# Designing a nanobody against a DUF2769 domain-containing protein

Target, a bacterial DUF2769 domain-containing protein: MGKYDRIDKFGIEKMEKAEYQKRQDYVLKKCKCPACPTYVAGDAPTGYCFPLIGTSKKIQWEKDCVCQTCAIYKEYELTHTFYCTRCSQVCQALKVEGISDQGGGG

Starting nanobody, numbered sequentially along its chain: QVQLVESGGGLVQAGGSLRLSCAASGITGFILEMAWYRQDPGKQRALVARIFIGGSTKYDDSVKGRFTISRDNAKNTVHLQMNSLKPEDTAVYYCNAFGAGYWSDYWGQGTQVTVSS

Predicted starting complex, target first:
Amino acid sequence: MGKYDRIDKFGIEKMEKAEYQKRQDYVLKKCKCPACPTYVAGDAPTGYCFPLIGTSKKIQWEKDCVCQTCAIYKEYELTHTFYCTRCSQVCQALKVEGISDQGGGG
Amino acid sequence: QVQLVESGGGLVQAGGSLRLSCAASGITGFILEMAWYRQDPGKQRALVARIFIGGSTKYDDSVKGRFTISRDNAKNTVHLQMNSLKPEDTAVYYCNAFGAGYWSDYWGQGTQVTVSS
């Protein structure tokens, strides 16, 4: 259905808006960021790969990334790293694909 | 500051057309979805159409085939082409931008659309 399934790995385009919170909560529940060398204690909410979280306001240095070992990463077949400092999966995928302004966004 | 400014509303005869536009400013990065809602007096805003960052669209059943939502890549705007207008399309139409990098929900001031018989 959606022509950007490769970019929208969480399937947001196929969900009703009310379902976004449930998917976000699921991602947050399984997120491995607290065990990551790059993670700063007390940072929240984690789950930076999901498009509605935003990047970290506390993390300043990319040390190492454990996202590739994360259950969410494997389940949704994510393809990028350092979501905490760079941007979410869909954001990074759009930049790589050159679809930076599909009729909207910044 | 984030601002959404609607334009293109007005009075039109039944069967006519209008093109609503909404320009978003103060947003850096991608907006996950943009939408048009309508509001009737005393009621909650109802979705008319939305367009996702990937380009897919969703429409209320009452407007399918008559309305088209699109985004303008060059100007960070969203448009609603409203064809074959009916008196029941009369409402205040609001632009909405959701998910500007994080859980965010921005609204425009609304633009009046009035369709006369």

All structures and binding outcomes here are computed rather than measured.

## Across the three CDR loops

Is the I31L+G55M mutant predicted to strengthen or weaken binding?

Prediction: Weaken it greatly. In the starting baseline, binder Ile31 has no steady target contact, while Gly55 grazes target Tyr4 and Gln102. Methionine may crowd that spot, but the mutant cannot be placed reliably, so the cause stays open.

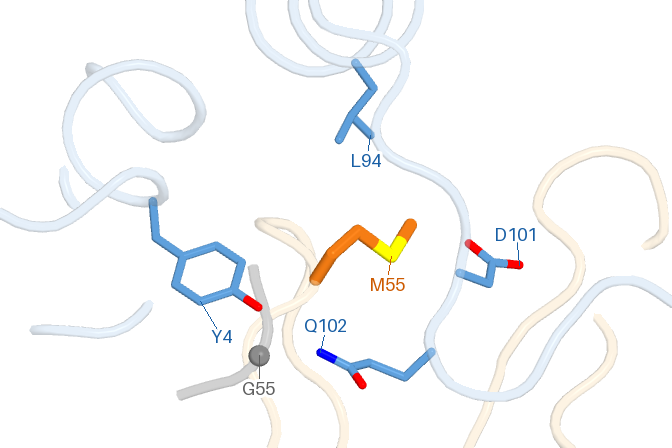
G55M is shown with the old residue in gray, the new in orange, and target Tyr4, Leu94, Asp101 and Gln102 in blue. These views use one predicted model apiece and draw its polar contacts as dashes; the text goes by what most predictions agree on, which may be fewer bonds.

Which word fits the binding of F30Q+G99F+Y102S: stronger or weaker?

Prediction: Much weaker, with no dependable pose. Binder Phe30 rests against target Cys91, Leu94 and Lys95, a largely nonpolar contact that glutamine may suit poorly. Binder Gly99 and Tyr102 only skim the loop around target Leu52, though their replacements could also contribute.

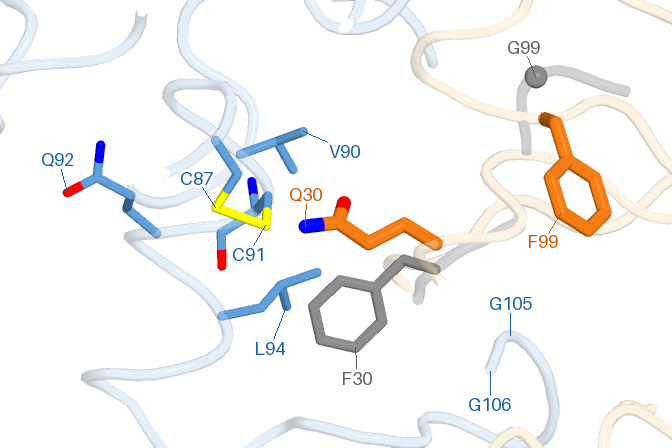
F30Q and G99F are overlaid on the baseline pose, with target Val90, Cys91 and Leu94.

What's the verdict on T28P+F52H+F98L?

Prediction: Strongly unfavorable for binding. Binder Thr28 makes no steady contact, Phe52 lies against target Glu13, and binder Phe98 meets target Lys17, Tyr20 and Leu52. Two contacting rings change while proline constrains CDR1, and without a reliable pose these effects cannot be separated.

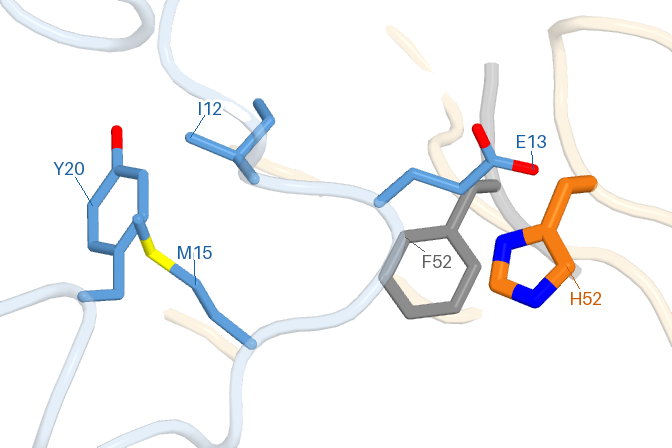
F52H is shown with target Ile12, Glu13, Met15 and Tyr20.

Would E33V+I53V+G54Y be worth keeping?

Prediction: Yes, binding improves, and this becomes the baseline. Binder Gly54 hardly reached the target, but Tyr54 nestles against target Tyr4, Ile7, Asp8, Glu13 and Val90 and hydrogen-bonds to Asp8. A ring with a polar tip suits this mix of greasy and acidic residues.

Binder Val53 keeps the contact with target Leu94, while binder Val33 gives up glutamate's hydrogen bond to target Tyr20. Target Glu13 gains a backbone hydrogen bond from binder Arg50 and packing from binder Ser56. Tyr54 plausibly drives the gain, though this mutant does not isolate it.

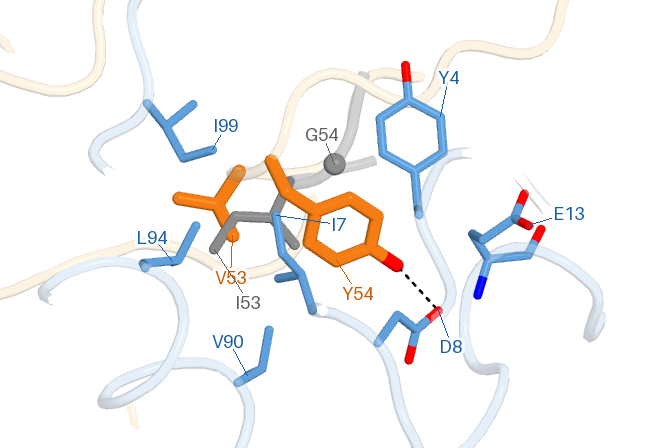
G54Y and I53V are shown with target Tyr4, Ile7, Asp8, Glu13, Val90 and Leu94.

## The contact faces of CDR2 and CDR3

Should we expect T57H+F98Q+G101W to strengthen or weaken binding?

Prediction: Weaken it sharply, leaving the pose uncertain. Binder Thr57 has no steady contact. Glutamine at 98 puts a polar group where a ring met target Tyr20 and Leu52, and tryptophan may disturb binder Gly101's backbone hydrogen bond to target Gly54.

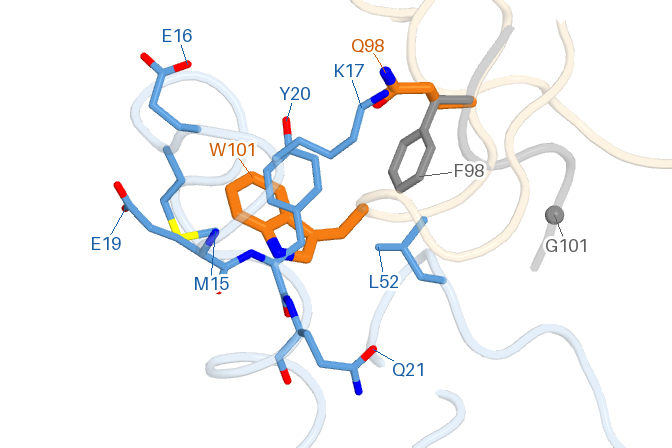
G101W and F98Q are overlaid on the baseline pose, with target Lys17, Tyr20 and Leu52.

Is binding stronger or weaker with S56G+D105S?

Prediction: Far weaker, and no convincing complex emerges. In the baseline, binder Ser56 hydrogen-bonds to target Glu13, and binder Asp105 forms a salt bridge with target Lys17. Glycine lacks the hydroxyl and serine lacks the charge, so either loss could matter.

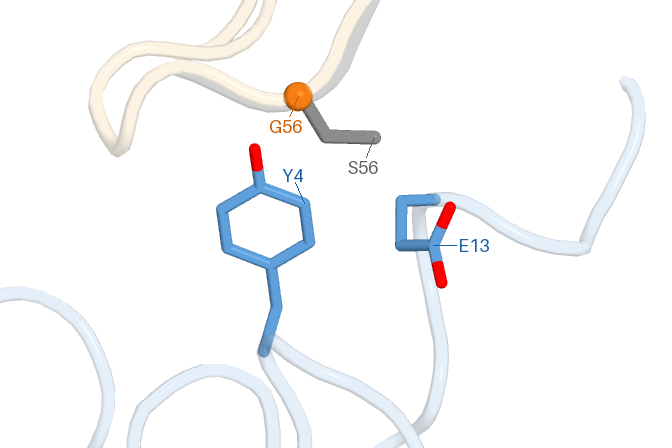
S56G is overlaid on the baseline pose, with target Tyr4 and Glu13.

What's the verdict on F52Y+W103F?

Prediction: Unfavorable, with much weaker binding. Binder Phe52, beside target Ile12 and Glu13, gains a hydroxyl that needs room and a partner. Binder Trp103, against target Tyr20, Gln21, Gln24 and Leu52, becomes a smaller ring. The mutant's placement is too doubtful to show which change matters.

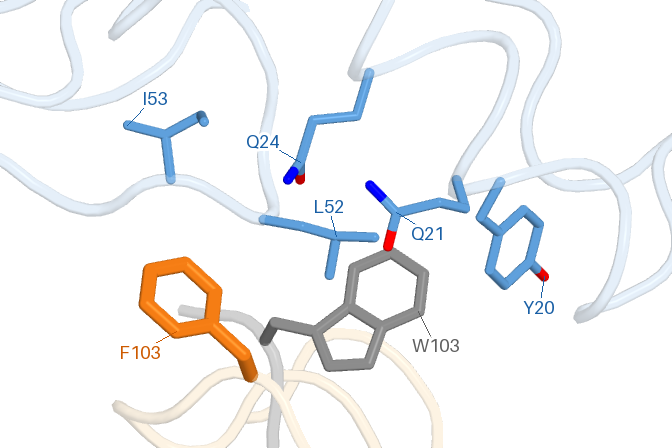
W103F is overlaid on the baseline pose, with target Tyr20, Gln21, Gln24 and Leu52.

If Y54G+W103N were adopted, would it be worth keeping?

Prediction: No, binding declines steeply and the pose is unresolved. The binder loses both the ring at 54 that reaches target Asp8 and the ring at 103 that covers target Tyr20 and Leu52. Glycine and asparagine probably cannot replace that much buried surface.

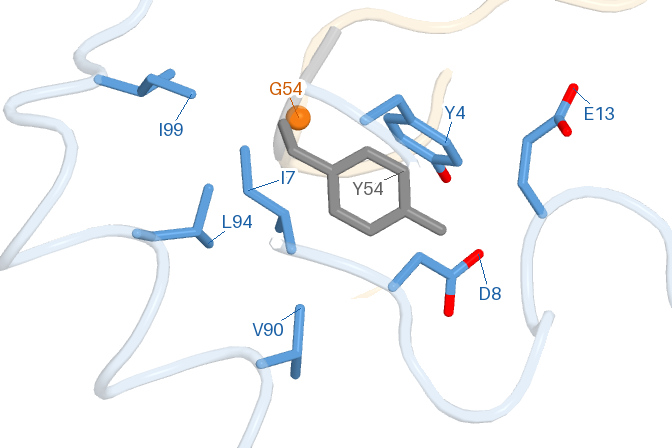
Y54G is shown with target Tyr4, Ile7, Asp8, Glu13 and Val90.

Is V53Y+F98E predicted to strengthen or weaken binding?

Prediction: Weaken it severely, with no trustworthy pose. Target Leu94 accepts valine or isoleucine at binder position 53, but tyrosine may be too large. Glutamate at 98 could pair with target Lys17, yet it risks burying a charge against target Tyr20 and Leu52.

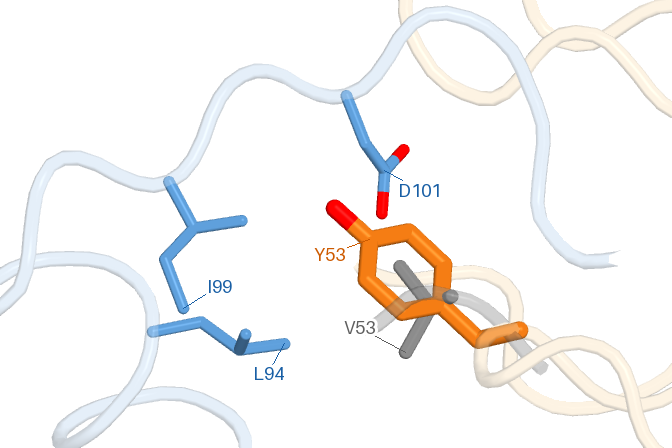
V53Y is shown with target Leu94, Ile99 and Asp101.

## CDR3 beside target Tyr20 and Leu52

Which word fits the binding of F98L+G99V: stronger or weaker?

Prediction: Stronger, and both mutations join the baseline. Binder Leu98 keeps hydrophobic contact with target Tyr20 and Leu52 but leaves Lys17, while binder Val99, like glycine, only brushes target Leu52. Binder Ala100 now leans on that leucine, and binder Trp103 loses target Gln21.

Binder Gly101 also shifts its backbone hydrogen bonding from target Gly54 to Leu52 and Ile53, suggesting that the loop settles into a better fit. F98L was part of an earlier losing mutant, so a combination's result need not apply to each member.

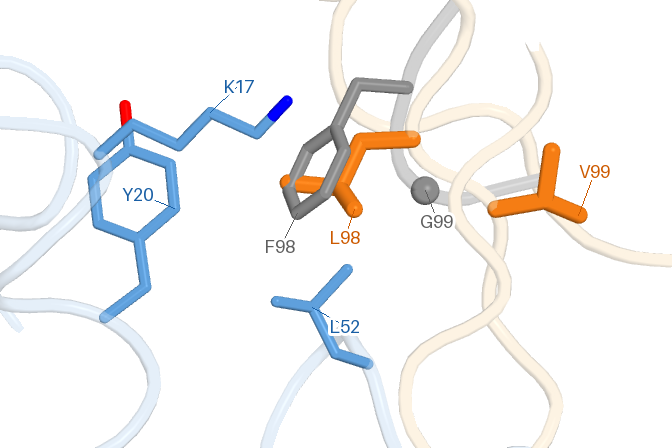
F98L and G99V are shown with target Lys17, Tyr20 and Leu52.

What's the verdict on W103F+S104L?

Prediction: Favorable, as binding improves, making this the baseline. Binder Phe103 keeps the backbone hydrogen bond to target Leu52 and adds target Gln21 and Gln24 to its contacts with Tyr20 and Leu52. Binder Leu104, like serine, makes no steady contact.

Nearby, binder Tyr102 gains target Gln24 and Leu28, and binder Leu98 trades target Leu52 for Lys17. The smaller ring may let CDR3 sit closer to the helix. The earlier F52Y+W103F result may therefore reflect F52Y or the different CDR3 context.

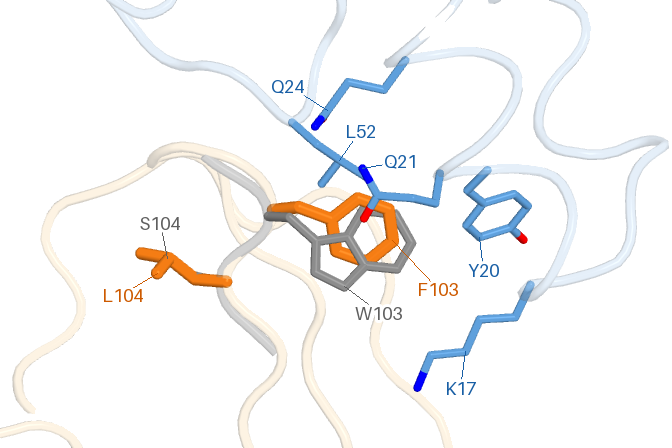
W103F and S104L are shown with target Lys17, Tyr20, Gln21, Gln24 and Leu52.

## The CDR2 turn and the flanks of CDR3

Would G55Y+D105W be worth adopting?

Prediction: No, binding falls markedly and no reliable pose remains. Tryptophan cannot reproduce binder Asp105's salt bridge with target Lys17. Binder Gly55 only skims target Tyr4 and Gly105, but its turn may need glycine's flexibility.

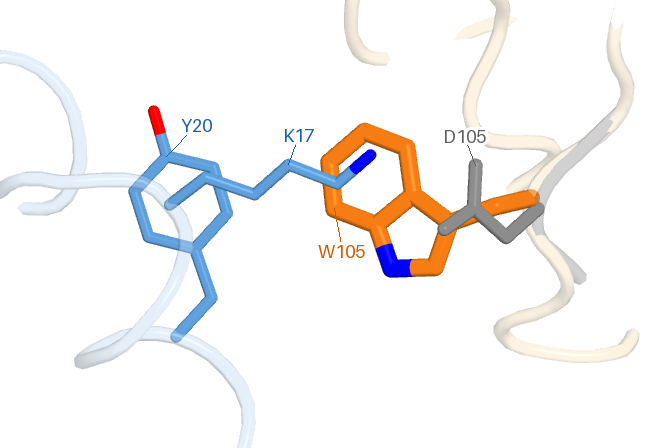
D105W is overlaid on the baseline pose, with target Lys17 and Tyr20.

Should G55I+V99F strengthen or weaken binding?

Prediction: Weaken it greatly, with uncertain placement. Binder Gly55 and Val99 make only glancing contacts, near target Tyr4 and Leu52 respectively, so lost contacts do not explain the result. Added bulk might distort either loop.

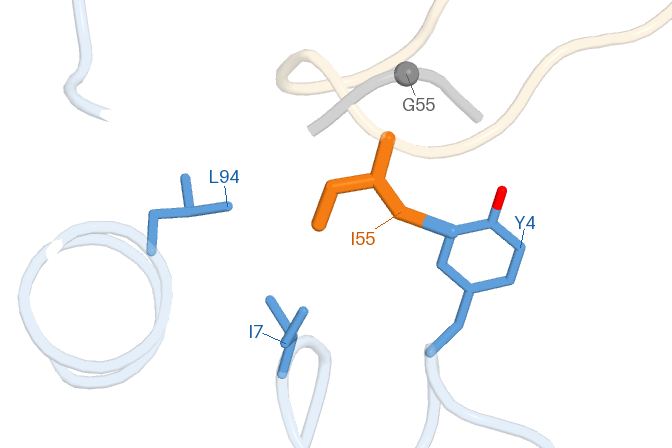
G55I is shown with target Tyr4, Ile7 and Leu94.

Is binding stronger or weaker with F52I+L98W+G101W?

Prediction: Much weaker, without a credible pose. Binder position 52 loses its ring against target Ile12 and Glu13. Bulky tryptophans replace binder Leu98, beside target Lys17 and Tyr20, and binder Gly101, whose backbone bonds to target Leu52 and Ile53. Any of these could spoil the fit.

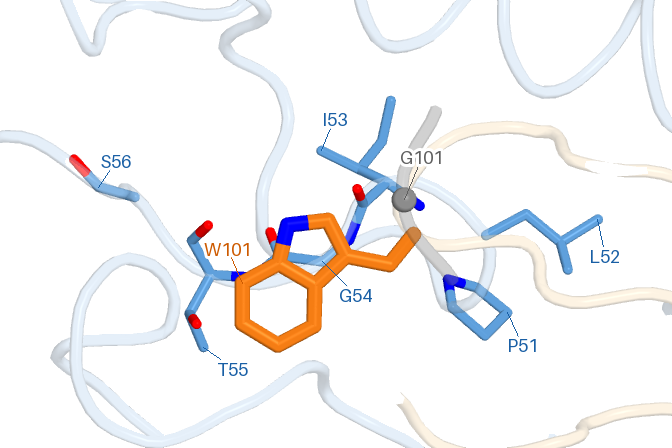
G101W is overlaid on the baseline pose, with target Pro51, Leu52, Ile53 and Gly54.

What's the verdict on F52G+Y54E?

Prediction: Strongly unfavorable for binding, and the complex is poorly defined. The binder's CDR2 loses both rings that cover target Ile7, Ile12 and their neighbors. Glutamate at 54 may also be repelled by target Asp8 and Glu13.

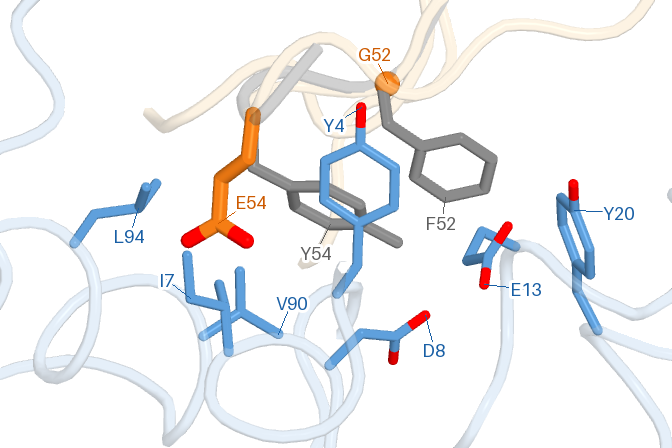
Y54E and F52G are overlaid on the baseline pose, with target Tyr4, Ile7, Asp8 and Glu13.

If V53I+Y54G were adopted, would it be worth keeping?

Prediction: No, binding declines sharply and the binder takes a different pose. With these starting residues restored, binder Ile53 only grazes target Tyr4 and Leu94, and binder Gly54 retains just a faint contact with target Tyr4. Since isoleucine sat against Leu94 in the starting design, losing the tyrosine is the likelier cause.

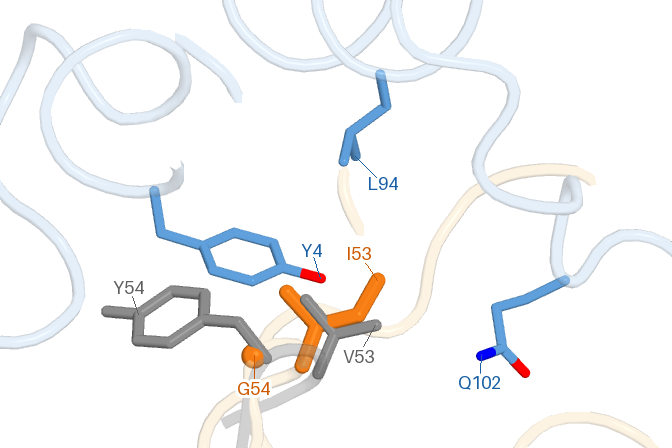
Y54G and V53I are shown with target Tyr4, Leu94 and Gln102, the old binder overlaid on the new pose.

Is L98W+V99Y predicted to strengthen or weaken binding?

Prediction: Weaken it greatly. Binder Trp98 still meets target Lys17 and Tyr20, and binder Tyr99 still only brushes target Leu52, but the pose shifts. Binder Phe30 loses target Cys91, binder Ala100 loses target Leu52, and binder Asn96 loses its hydrogen bond to target Lys17.

In exchange, binder Arg50 bonds to the backbone of target Met15, and binder Asp105 presses against target Lys17. The larger rings seem to displace the binder, at a cost these gains do not repay.

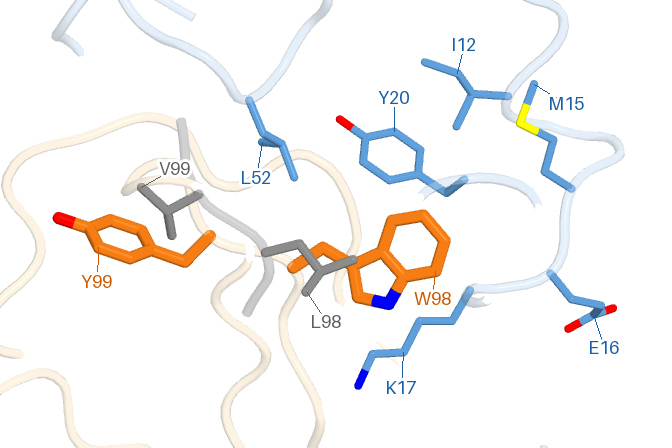
L98W and V99Y are shown with target Met15, Lys17, Tyr20 and Leu52.

## The whole interface

The best design carries E33V+I53V+G54Y+F98L+G99V+W103F+S104L and is predicted to bind far better than the start.

Its sequence: QVQLVESGGGLVQAGGSLRLSCAASGITGFILVMAWYRQDPGKQRALVARIFVYGSTKYDDSVKGRFTISRDNAKNTVHLQMNSLKPEDTAVYYCNALVAGYFLDYWGQGTQVTVSS

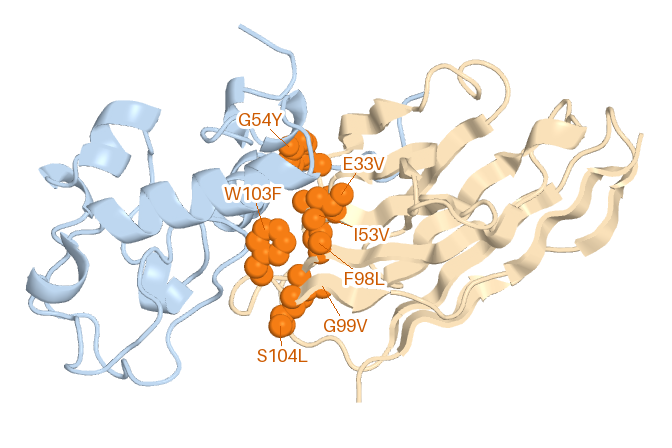
The final complex shows the target in pale blue and the binder in pale orange, with side chains that differ from the start as orange spheres.

What does this target want from a binder? In CDR2, the predictions favor Tyr54 for the patch around target Ile7, Asp8 and Val90, with a compact aliphatic residue at 53 against target Leu94. Binder Arg50, Phe52 and Ser56 surround target Glu13. In CDR1, hydrophobic Phe30 and Leu32 cover target Leu94 and Leu52 respectively.

In CDR3, they favor moderately sized hydrophobic residues at 98 and 99, and aromatic Tyr102 and Phe103 along the target helix from Tyr20 to Leu28. The backbone of binder residues 101 to 103 pairs with the target loop at Leu52 and Ile53. Salt bridges join binder Asp105 to target Lys17 and binder Lys58 to target Glu16.

The predictions disfavor mutants that put bulk at binder position 55 or 101, rings at 53 or 99, or tryptophan or polar residues at 98. The same goes for replacing Phe30, Phe52, Tyr54, Ser56 or Asp105. Because every mutant combines mutations, each of these single-position preferences remains an inference.